# Side-chain replacements in a minibinder against pyridoxamine 5'-phosphate oxidase

The target was pyridoxamine 5'-phosphate oxidase from Streptomycetaceae.

Target sequence: MEETSGTQDAGGPAEGAARAGCPDGIRRALAEHTTVTLAYADEDGPQACAVLYAAGTTPDGAPALYFVTAAHTRHGRALGRPGARAAFTVQRDGQEWSGLRGVQGRGGCRPLSGAERDAGWRAYTARFPFVAADDRLRAALERTALWELRPDWLRLIDNAQGFGHKEEWGV

Starting binder sequence: GLTEKIDAVIDGILKVLPEVDEPNPEMDSAFQRFLMLFFYLSDNPNNEAARQRAYEALQENYAEVKRAKAEIEAQ

In silico complex, binder last:
């Protein structure tokens, strides 16, 4: 009867929590923009809105988009429902075709609290230092909900890497 | 001066915005435009033409915020 000293491999299920990390190319593309267009559905059908956002990374390496809005906004009410999902795009206007670059994605949104809010807030203010520099704005935004969009699928289009170049990531 | 005018309009807007207790599509949009205008100003601190354009947009934004607040209060 043989026994293996391999009983030390206690990391089994833990290594599966963050399967494939989001490629750096997609992470950089998400960080290049300041405005995301969210698309969602509510009782009036398809809706779209633009929000100021900061890209970030969760501790387990997943991408996140952080934005500030109240839970009672049209998009906040729709996105806060259990099982609700949003799609989104980020891109610049006026791109030359040979340099066309943008990200599309989809995922769930939730308002953050506690330590997760603190981490998201650090990412948001790092992207937008003006939010922390004006005491009035800082106080107003600290009372407003910080939301996380957690993508479960992303697609980068980047013609500068070759016409039609695409990169995808998903869970 | 223009700096004082901008500061006063921002003050006005920020006094209204925390009162969003009920859904109002115009207030929701006005809040996001306010953040974007504030960002635009922070990105153009020495461009007088940009600051003048931002001031004019902030005046419109303040009118939007006040109207949305009046709608909320009338409900």
């Amino acid at each position: 009867m043989e026994e293996t000293s391999g009983t030390q491999d206690a990391g089994g299920p833990a290594e599966g929590a963050a399967r494939a990390g989001c490629p750096d190319g997609i992470r950089r593309a998400l960080a290049e923009h300041t405005t995301v267009t969210l698309a969602y559905a509510d009782e009036d059908g398809p809706q779209a809105c633009a929000v100021l956002y900061a890209a970030g990374t969760t501790p387990d390496g997943a991408p996140a988009l952080y934005f500030v809005t109240a839970a009672h906004t049209r998009h906040g009410r729709a996105l806060g429902r259990p099982g609700a999902r949003a799609a989104f795009t980020v891109q610049r206007d006026g791109q030359e075709w040979s340099g066309l670059r943008g990200v599309q994605g989809r995922g769930g949104c939730r308002p953050l609290s506690g330590a997760e809010r603190d981490a998201g807030w650090r990412a948001y203010t790092a992207r937008f230092p003006f939010v922390a520099a004006d005491d009035r704005l800082r106080a107003a935004l600290e009372r407003t909900a910080l939301w996380e969009l957690r993508p479960d699928w992303l697609r980068l289009i980047d013609n500068a890497q070759g016409f039609g170049h695409k990169e995808e990531w998903g869970v | 001066g223009l700096t004082e005018k901008i500061d006063a309009v921002i003050d006005g807007i920020l006094k209204v915005l925390p009162e969003v207790d009920e859904p109002n599509p115009e207030m929701d949009s006005a809040f996001q435009r306010f953040l974007m205008l504030f960002f635009y100003l922070s990105d153009n601190p020495n461009n007088e033409a940009a600051r003048q354009r931002a001031y004019e947009a902030l005046q419109e934004n303040y009118a939007e915020v006040k109207r949305a607040k009046a709608e909320i209060e009338a409900q």

All structures and binding outcomes here were predicted by computer, and none was measured.

## Binder leucines facing the target's R136 and L141

The first round tested L14M, in the binder's first helix, and it was likely a wash. Leucine lay against the target's R136. Methionine kept that contact and also reached target L137, while binder F39 picked up target L52. A flexible nonpolar chain seemed an adequate substitute, but the extra contacts brought no advantage. The starting design remained the baseline, the best design so far and the one on which the next replacement was made.

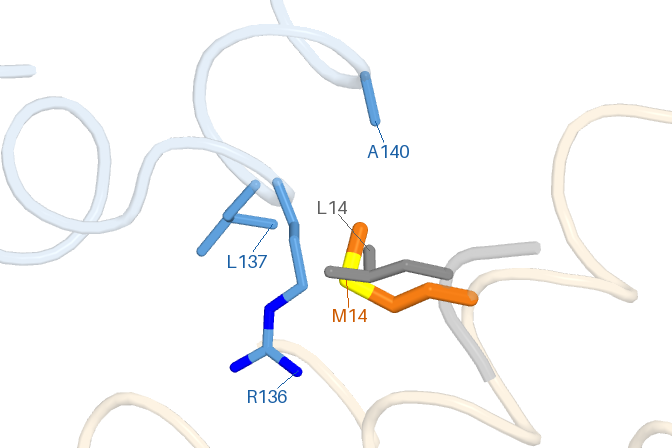
L14M, with the old side chain in gray, the new one in orange, and target residues R136, L137 and A140 in blue. These views use one predicted model apiece and draw its polar contacts as dashes; some don't hold up in repeat predictions, and the text doesn't count them.

In round 2, the L35T variant was predicted to bind far less strongly than the baseline. L35, in the binder's second helix, rested against the target's L141, and with threonine no reliable bound arrangement emerged. Threonine is shorter, polar and less suited to a helix, so it may have left a hydrophobic space poorly filled. Leucine was retained.

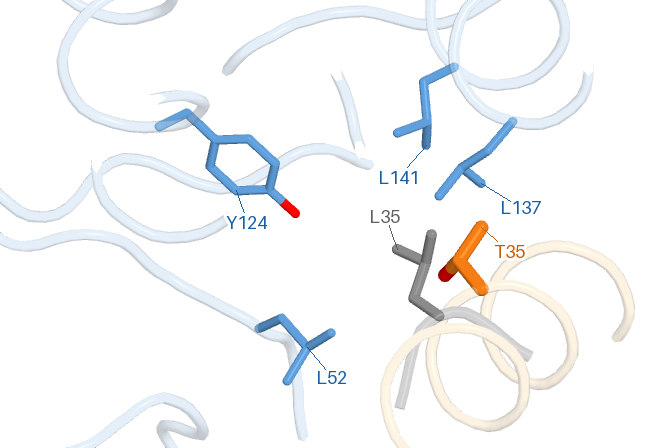
L35T beside target residues L52, Y124, L137 and L141.

Round 3 compared L14Y with the baseline, and its predicted binding was judged worse. Leucine had met the target's R136, but the tyrosine variant could not be placed with confidence, so its contacts were unknown. A rigid aromatic ring may have been harder to accommodate than leucine or methionine. The replacement was dropped.

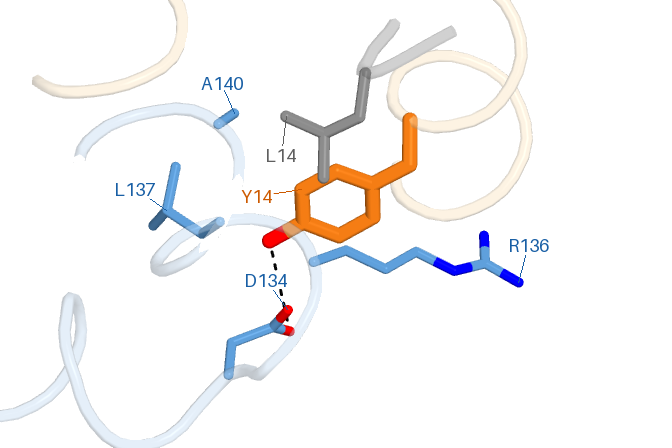
L14Y with target residues D134, R136, L137 and A140.

Round 4 examined L35F, and the computed result was a large loss relative to the baseline. Where leucine had touched target L141, phenylalanine gave no trustworthy complex to inspect. Since both a small polar residue and a large nonpolar one had fared badly, the position appeared to need the right size and shape as well as hydrophobicity. L35 stayed.

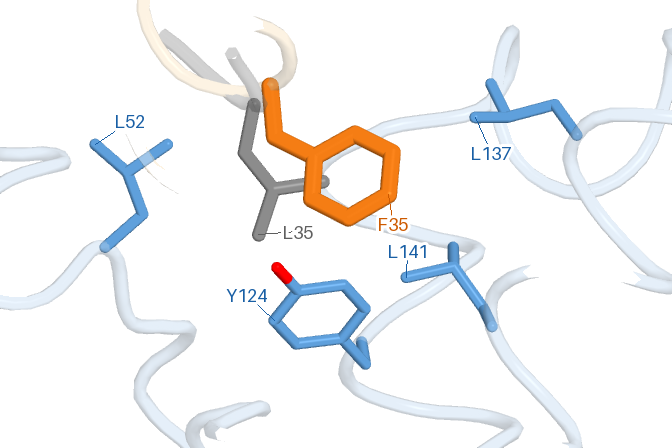
L35F among target residues L52, Y124, L137 and L141.

In the L14K variant of round 5, the modelled interaction with the target was greatly weakened. Its binding geometry was uncertain, but lysine would have brought a positive charge to the spot where leucine lay against the target's positively charged R136. Repulsion, along with poorer nonpolar packing, was a plausible cause. The baseline kept leucine.

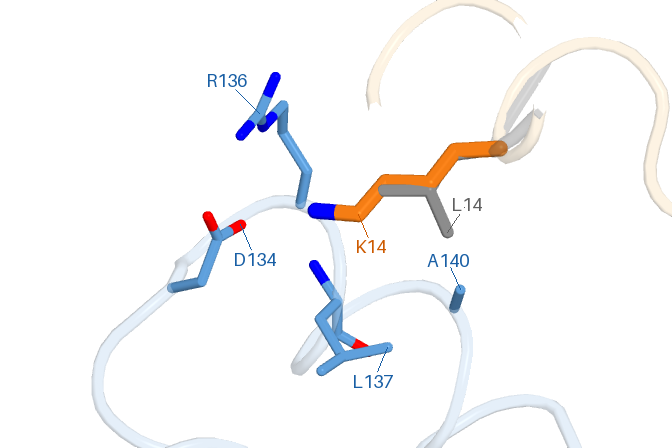
L14K, superimposed on the earlier design's pose, with target residues D134, R136, L137 and A140.

## The phenylalanines of the binder's second helix

F31Y, in round 6, was likely a setback. The binder's F31 sat against target V68 and L141, and the tyrosine variant had no dependable placement. Tyrosine adds only a hydroxyl, but burying that group without a hydrogen-bond partner is costly, and it may also have crowded this nonpolar patch. F31 was kept.

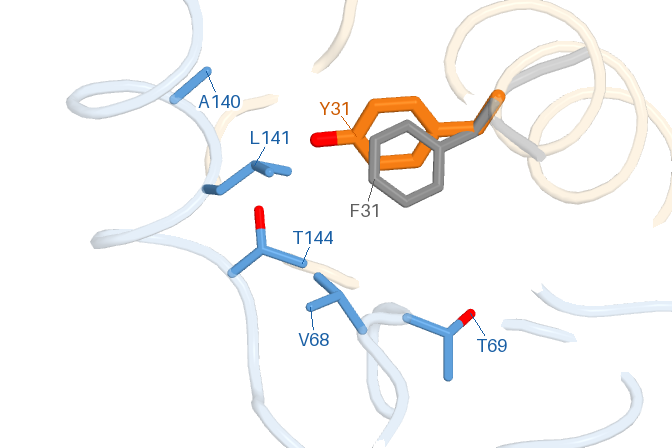
F31Y, overlaid on the earlier design's pose, with target residues V68, T69, A140, L141 and T144.

In round 7, the F34A variant was expected to bind about as strongly as the baseline. F34 only grazed the target's L137, and alanine made no lasting contact. Binder F38 also lost its contact with target D134. That a whole ring could go with so little effect suggested that it contributed little to the interface. With no gain, the replacement was not carried forward.

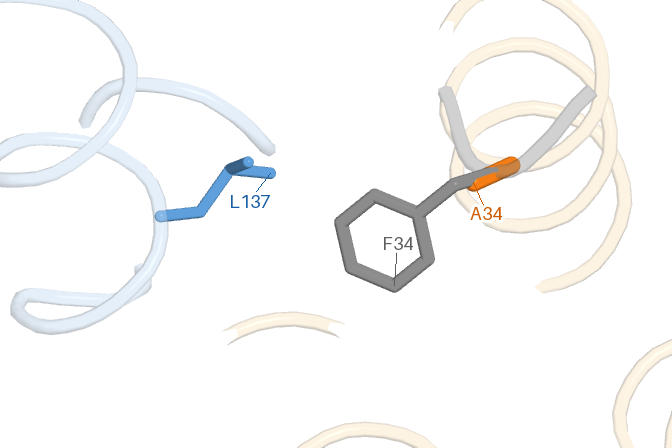
F34A near target residue L137.

Round 8 set F39K against the baseline, and its predicted binding was judged better. Lysine lay against the same target residues as phenylalanine had, T34, F128 and F130, so the contacts did not explain the gain. One possibility was that its hydrocarbon stem supplied the packing while its charged tip stayed in water. The F39K variant became the baseline.

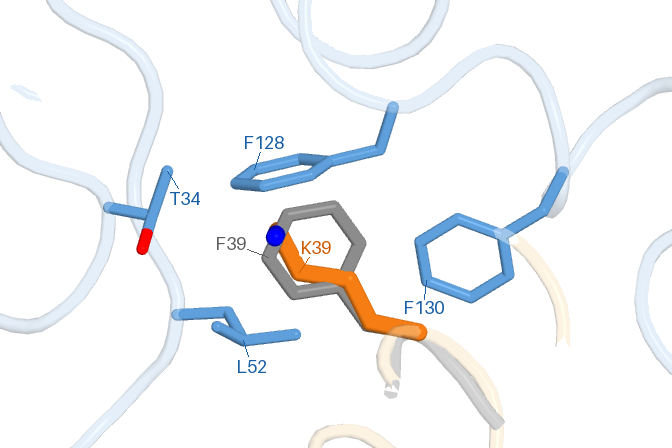
F39K with target residues T34, L52, F128 and F130.

## Around the target's H72 and R136

Round 9 examined D21E, in the loop after the binder's first helix, and the computed result was parity with the baseline. Aspartate rested on the target's H72, whereas glutamate only brushed it. Binder L14 gained target L137, and binder M36 lost target A50 and V51. The loop seemed to tolerate either length of acidic side chain, and the baseline was unchanged.

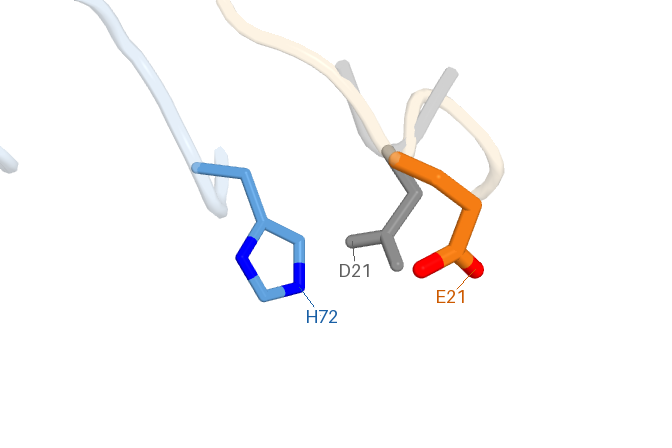
D21E next to target residue H72.

In the I10Y variant of round 10, the modelled interaction was greatly weakened. I10, in the first helix, scarcely reached the target's R136. Tyrosine pressed against both R136 and target D134, and formed a hydrogen bond to the latter. Binder P23 gained target H72, while binder F38 lost D134. The bulky ring may have intruded on the neighbouring packing, and its new contacts evidently did not compensate. Isoleucine stayed.

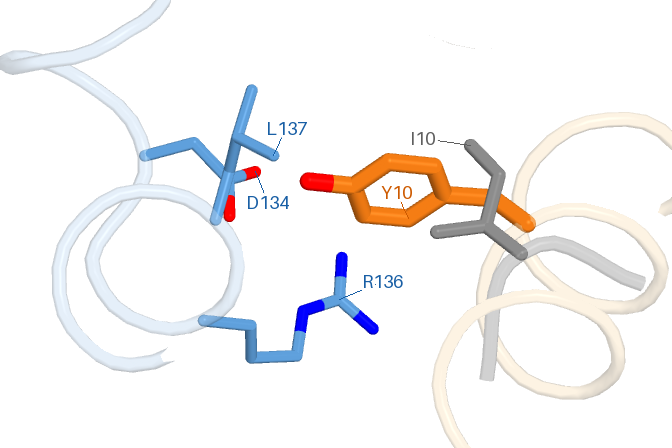
I10Y with target residues D134, R136 and L137.

Round 11 returned to L14Y, now on the baseline carrying K39, and it was again likely a setback. This time the contacts could be read. Tyrosine kept leucine's contact with target R136, added packing against target L137, and hydrogen-bonded to target D134 and the backbone of L137. These additions did not account for the loss, although fitting the ring and stripping water from polar groups may have cost more than the bonds returned. L14 was retained.

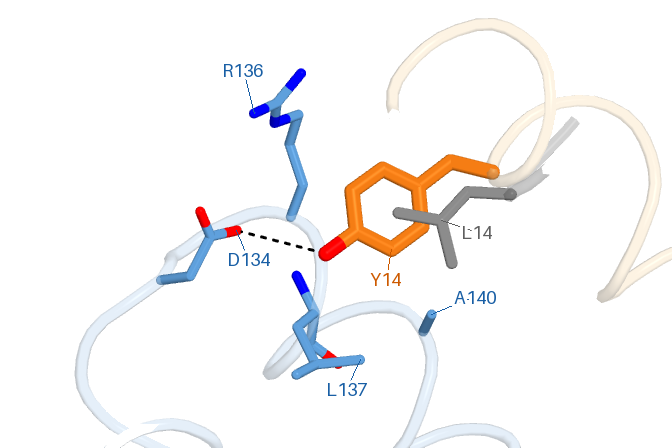
L14Y alongside target residues D134, R136, L137 and A140.

In round 12, the D7N+D11S+D21E+D28E variant was predicted to bind more strongly than the baseline. In the first helix, D7 and D11 had formed salt bridges with the target's R136. N7 and S11 held it through hydrogen bonds instead, including a backbone bond at position 7. In the loop, E21 only skimmed target A71, H72 and H75, where D21 had rested on H72.

In the second helix, D28 had touched target T73 and H75 and bonded to the backbone of target R74. The longer E28 lay against target T69 and bonded to the backbone of target A70. Elsewhere, binder L14, P18 and P23 gained target L137, R143 and A70, respectively, and binder K39 lost target T34. D21E alone had made little difference, but no single replacement could be credited. All four entered the baseline.

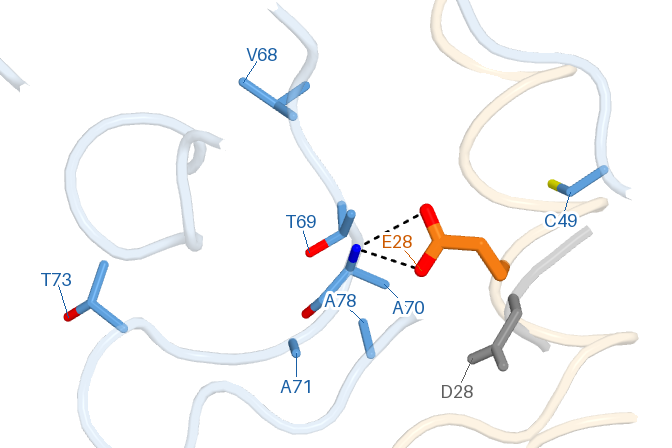
D28E with target residues including V68, T69, A70, T73 and A78.

## Positions across the binder's three helices

Round 13 compared S11D+E22D+F34L+K39L with the baseline, and its predicted binding was judged worse. D11 restored a salt bridge to target R136 in place of serine's hydrogen bond. In the loop, D22 formed a salt bridge with target R77, which E22 had hardly reached. L34 lacked phenylalanine's glancing contact with target L137, and L39 added target T34 to the F128 and F130 contacts made by lysine.

Binder L35 also gained target L137, but binder P23 lost target A70 and A71, and binder E28 lost its bond to the A70 backbone. Loosening at that target loop may have outweighed the new salt bridges, though the replacements could not be judged separately. None was kept.

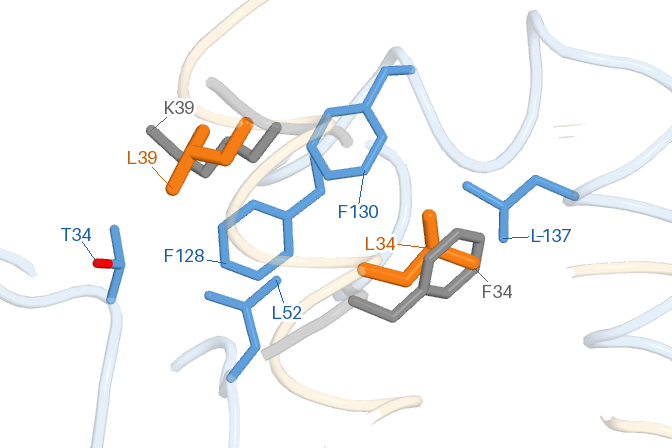
K39L and F34L with target residues T34, L52, F128, F130 and L137.

Round 14 examined A68L, in the binder's third helix, and the computed result was a gain over the baseline. Neither alanine nor leucine made persistent contact with the target. Binder P25 gained target Q47 and binder P18 lost target R143, which offered no clear explanation. Leucine might have acted indirectly, by adjusting how the binder's helices packed together. A68L was carried forward.

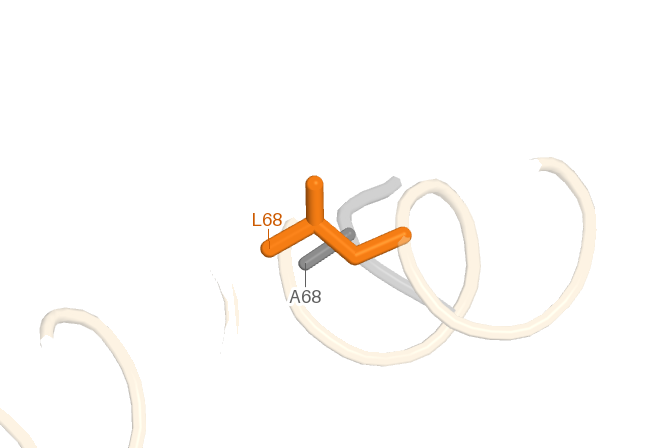
A68L, with no target residue close enough to be drawn.

In the N7S variant of round 15, the modelled interaction was preserved. Serine made the same kinds of hydrogen bond to the target's R136 as asparagine had, including the backbone bond. Either small, neutral, polar side chain appeared to suit the position, and the baseline kept N7.

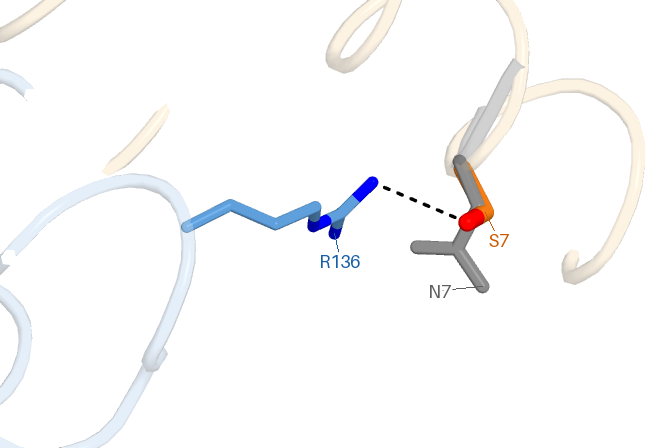
N7S beside target residue R136.

Round 16 tested N7D+E28Q+F31I+F38V, and it was likely a large setback. D7 exchanged asparagine's hydrogen bonds to target R136 for a salt bridge. Q28 bonded to target T69 and touched target H75, giving up glutamate's packing on target T69 and A78 and its bond to the A70 backbone. F31 had spread across target V68, T69, A70 and L141, whereas I31 held no stable contact. V38 kept target F130 but lost the D134 and L137 contacts of F38.

Binder P23 and P25 also lost target A71 and Q47, respectively. Removing two well-packed rings was a plausible cause of the decline, but the round did not isolate any one replacement. The variant was set aside.

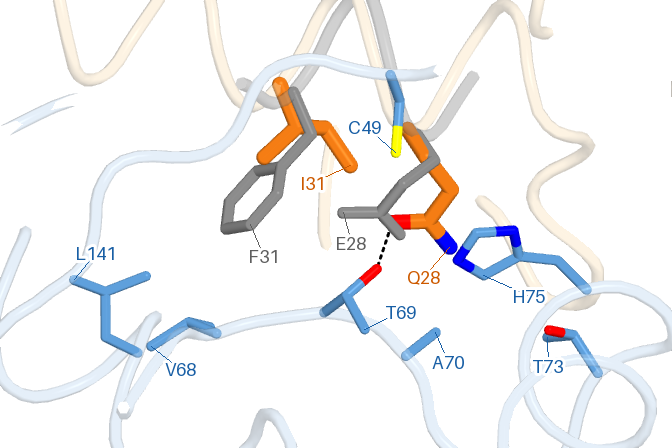
E28Q and F31I with target residues including V68, T69, A70, H75 and L141.

## The interface as a whole

The best design was the round 14 variant, which carried D7N+D11S+D21E+D28E+F39K+A68L. It was predicted to bind far better than the starting design, and its interface was modelled with confidence.

Final binder sequence: GLTEKINAVISGILKVLPEVEEPNPEMESAFQRFLMLFKYLSDNPNNEAARQRAYEALQENYAEVKRLKAEIEAQ

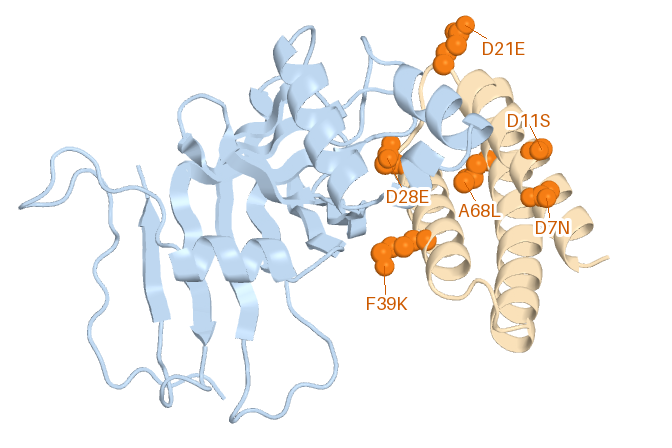
The final complex, with the target in pale blue, the binder in pale orange, and side chains that differ from the start as orange spheres.

The predictions favored a largely nonpolar centre on the binder's second helix. F31 covered target V68 to A70 and L141, L35 also met L141, and F38 lay against target F130, D134 and L137. At position 39, beside target F128 and F130, lysine was preferred to phenylalanine. Binder Q32 bonded to the backbones of target L52 and V68, binder M36 covered target A50 to L52, and binder S42 touched target F130, but these three were never varied.

Around the target's R136, the predictions favored leucine or methionine at binder position 14 and accepted asparagine or serine at position 7. Neutral hydrogen-bonding residues at 7 and 11 were favored only as part of a group that included E21 and the E28 that reached the target's A70 backbone. Away from the interface, leucine was preferred to alanine at binder position 68.

The predictions argued against tyrosine at binder positions 10, 14 and 31, lysine at 14, threonine or phenylalanine at 35, and the combination that shrank F31 and F38. Overall, they favored side chains that fitted the nonpolar patches closely, and an added hydrogen bond or salt bridge was no guarantee of better predicted binding.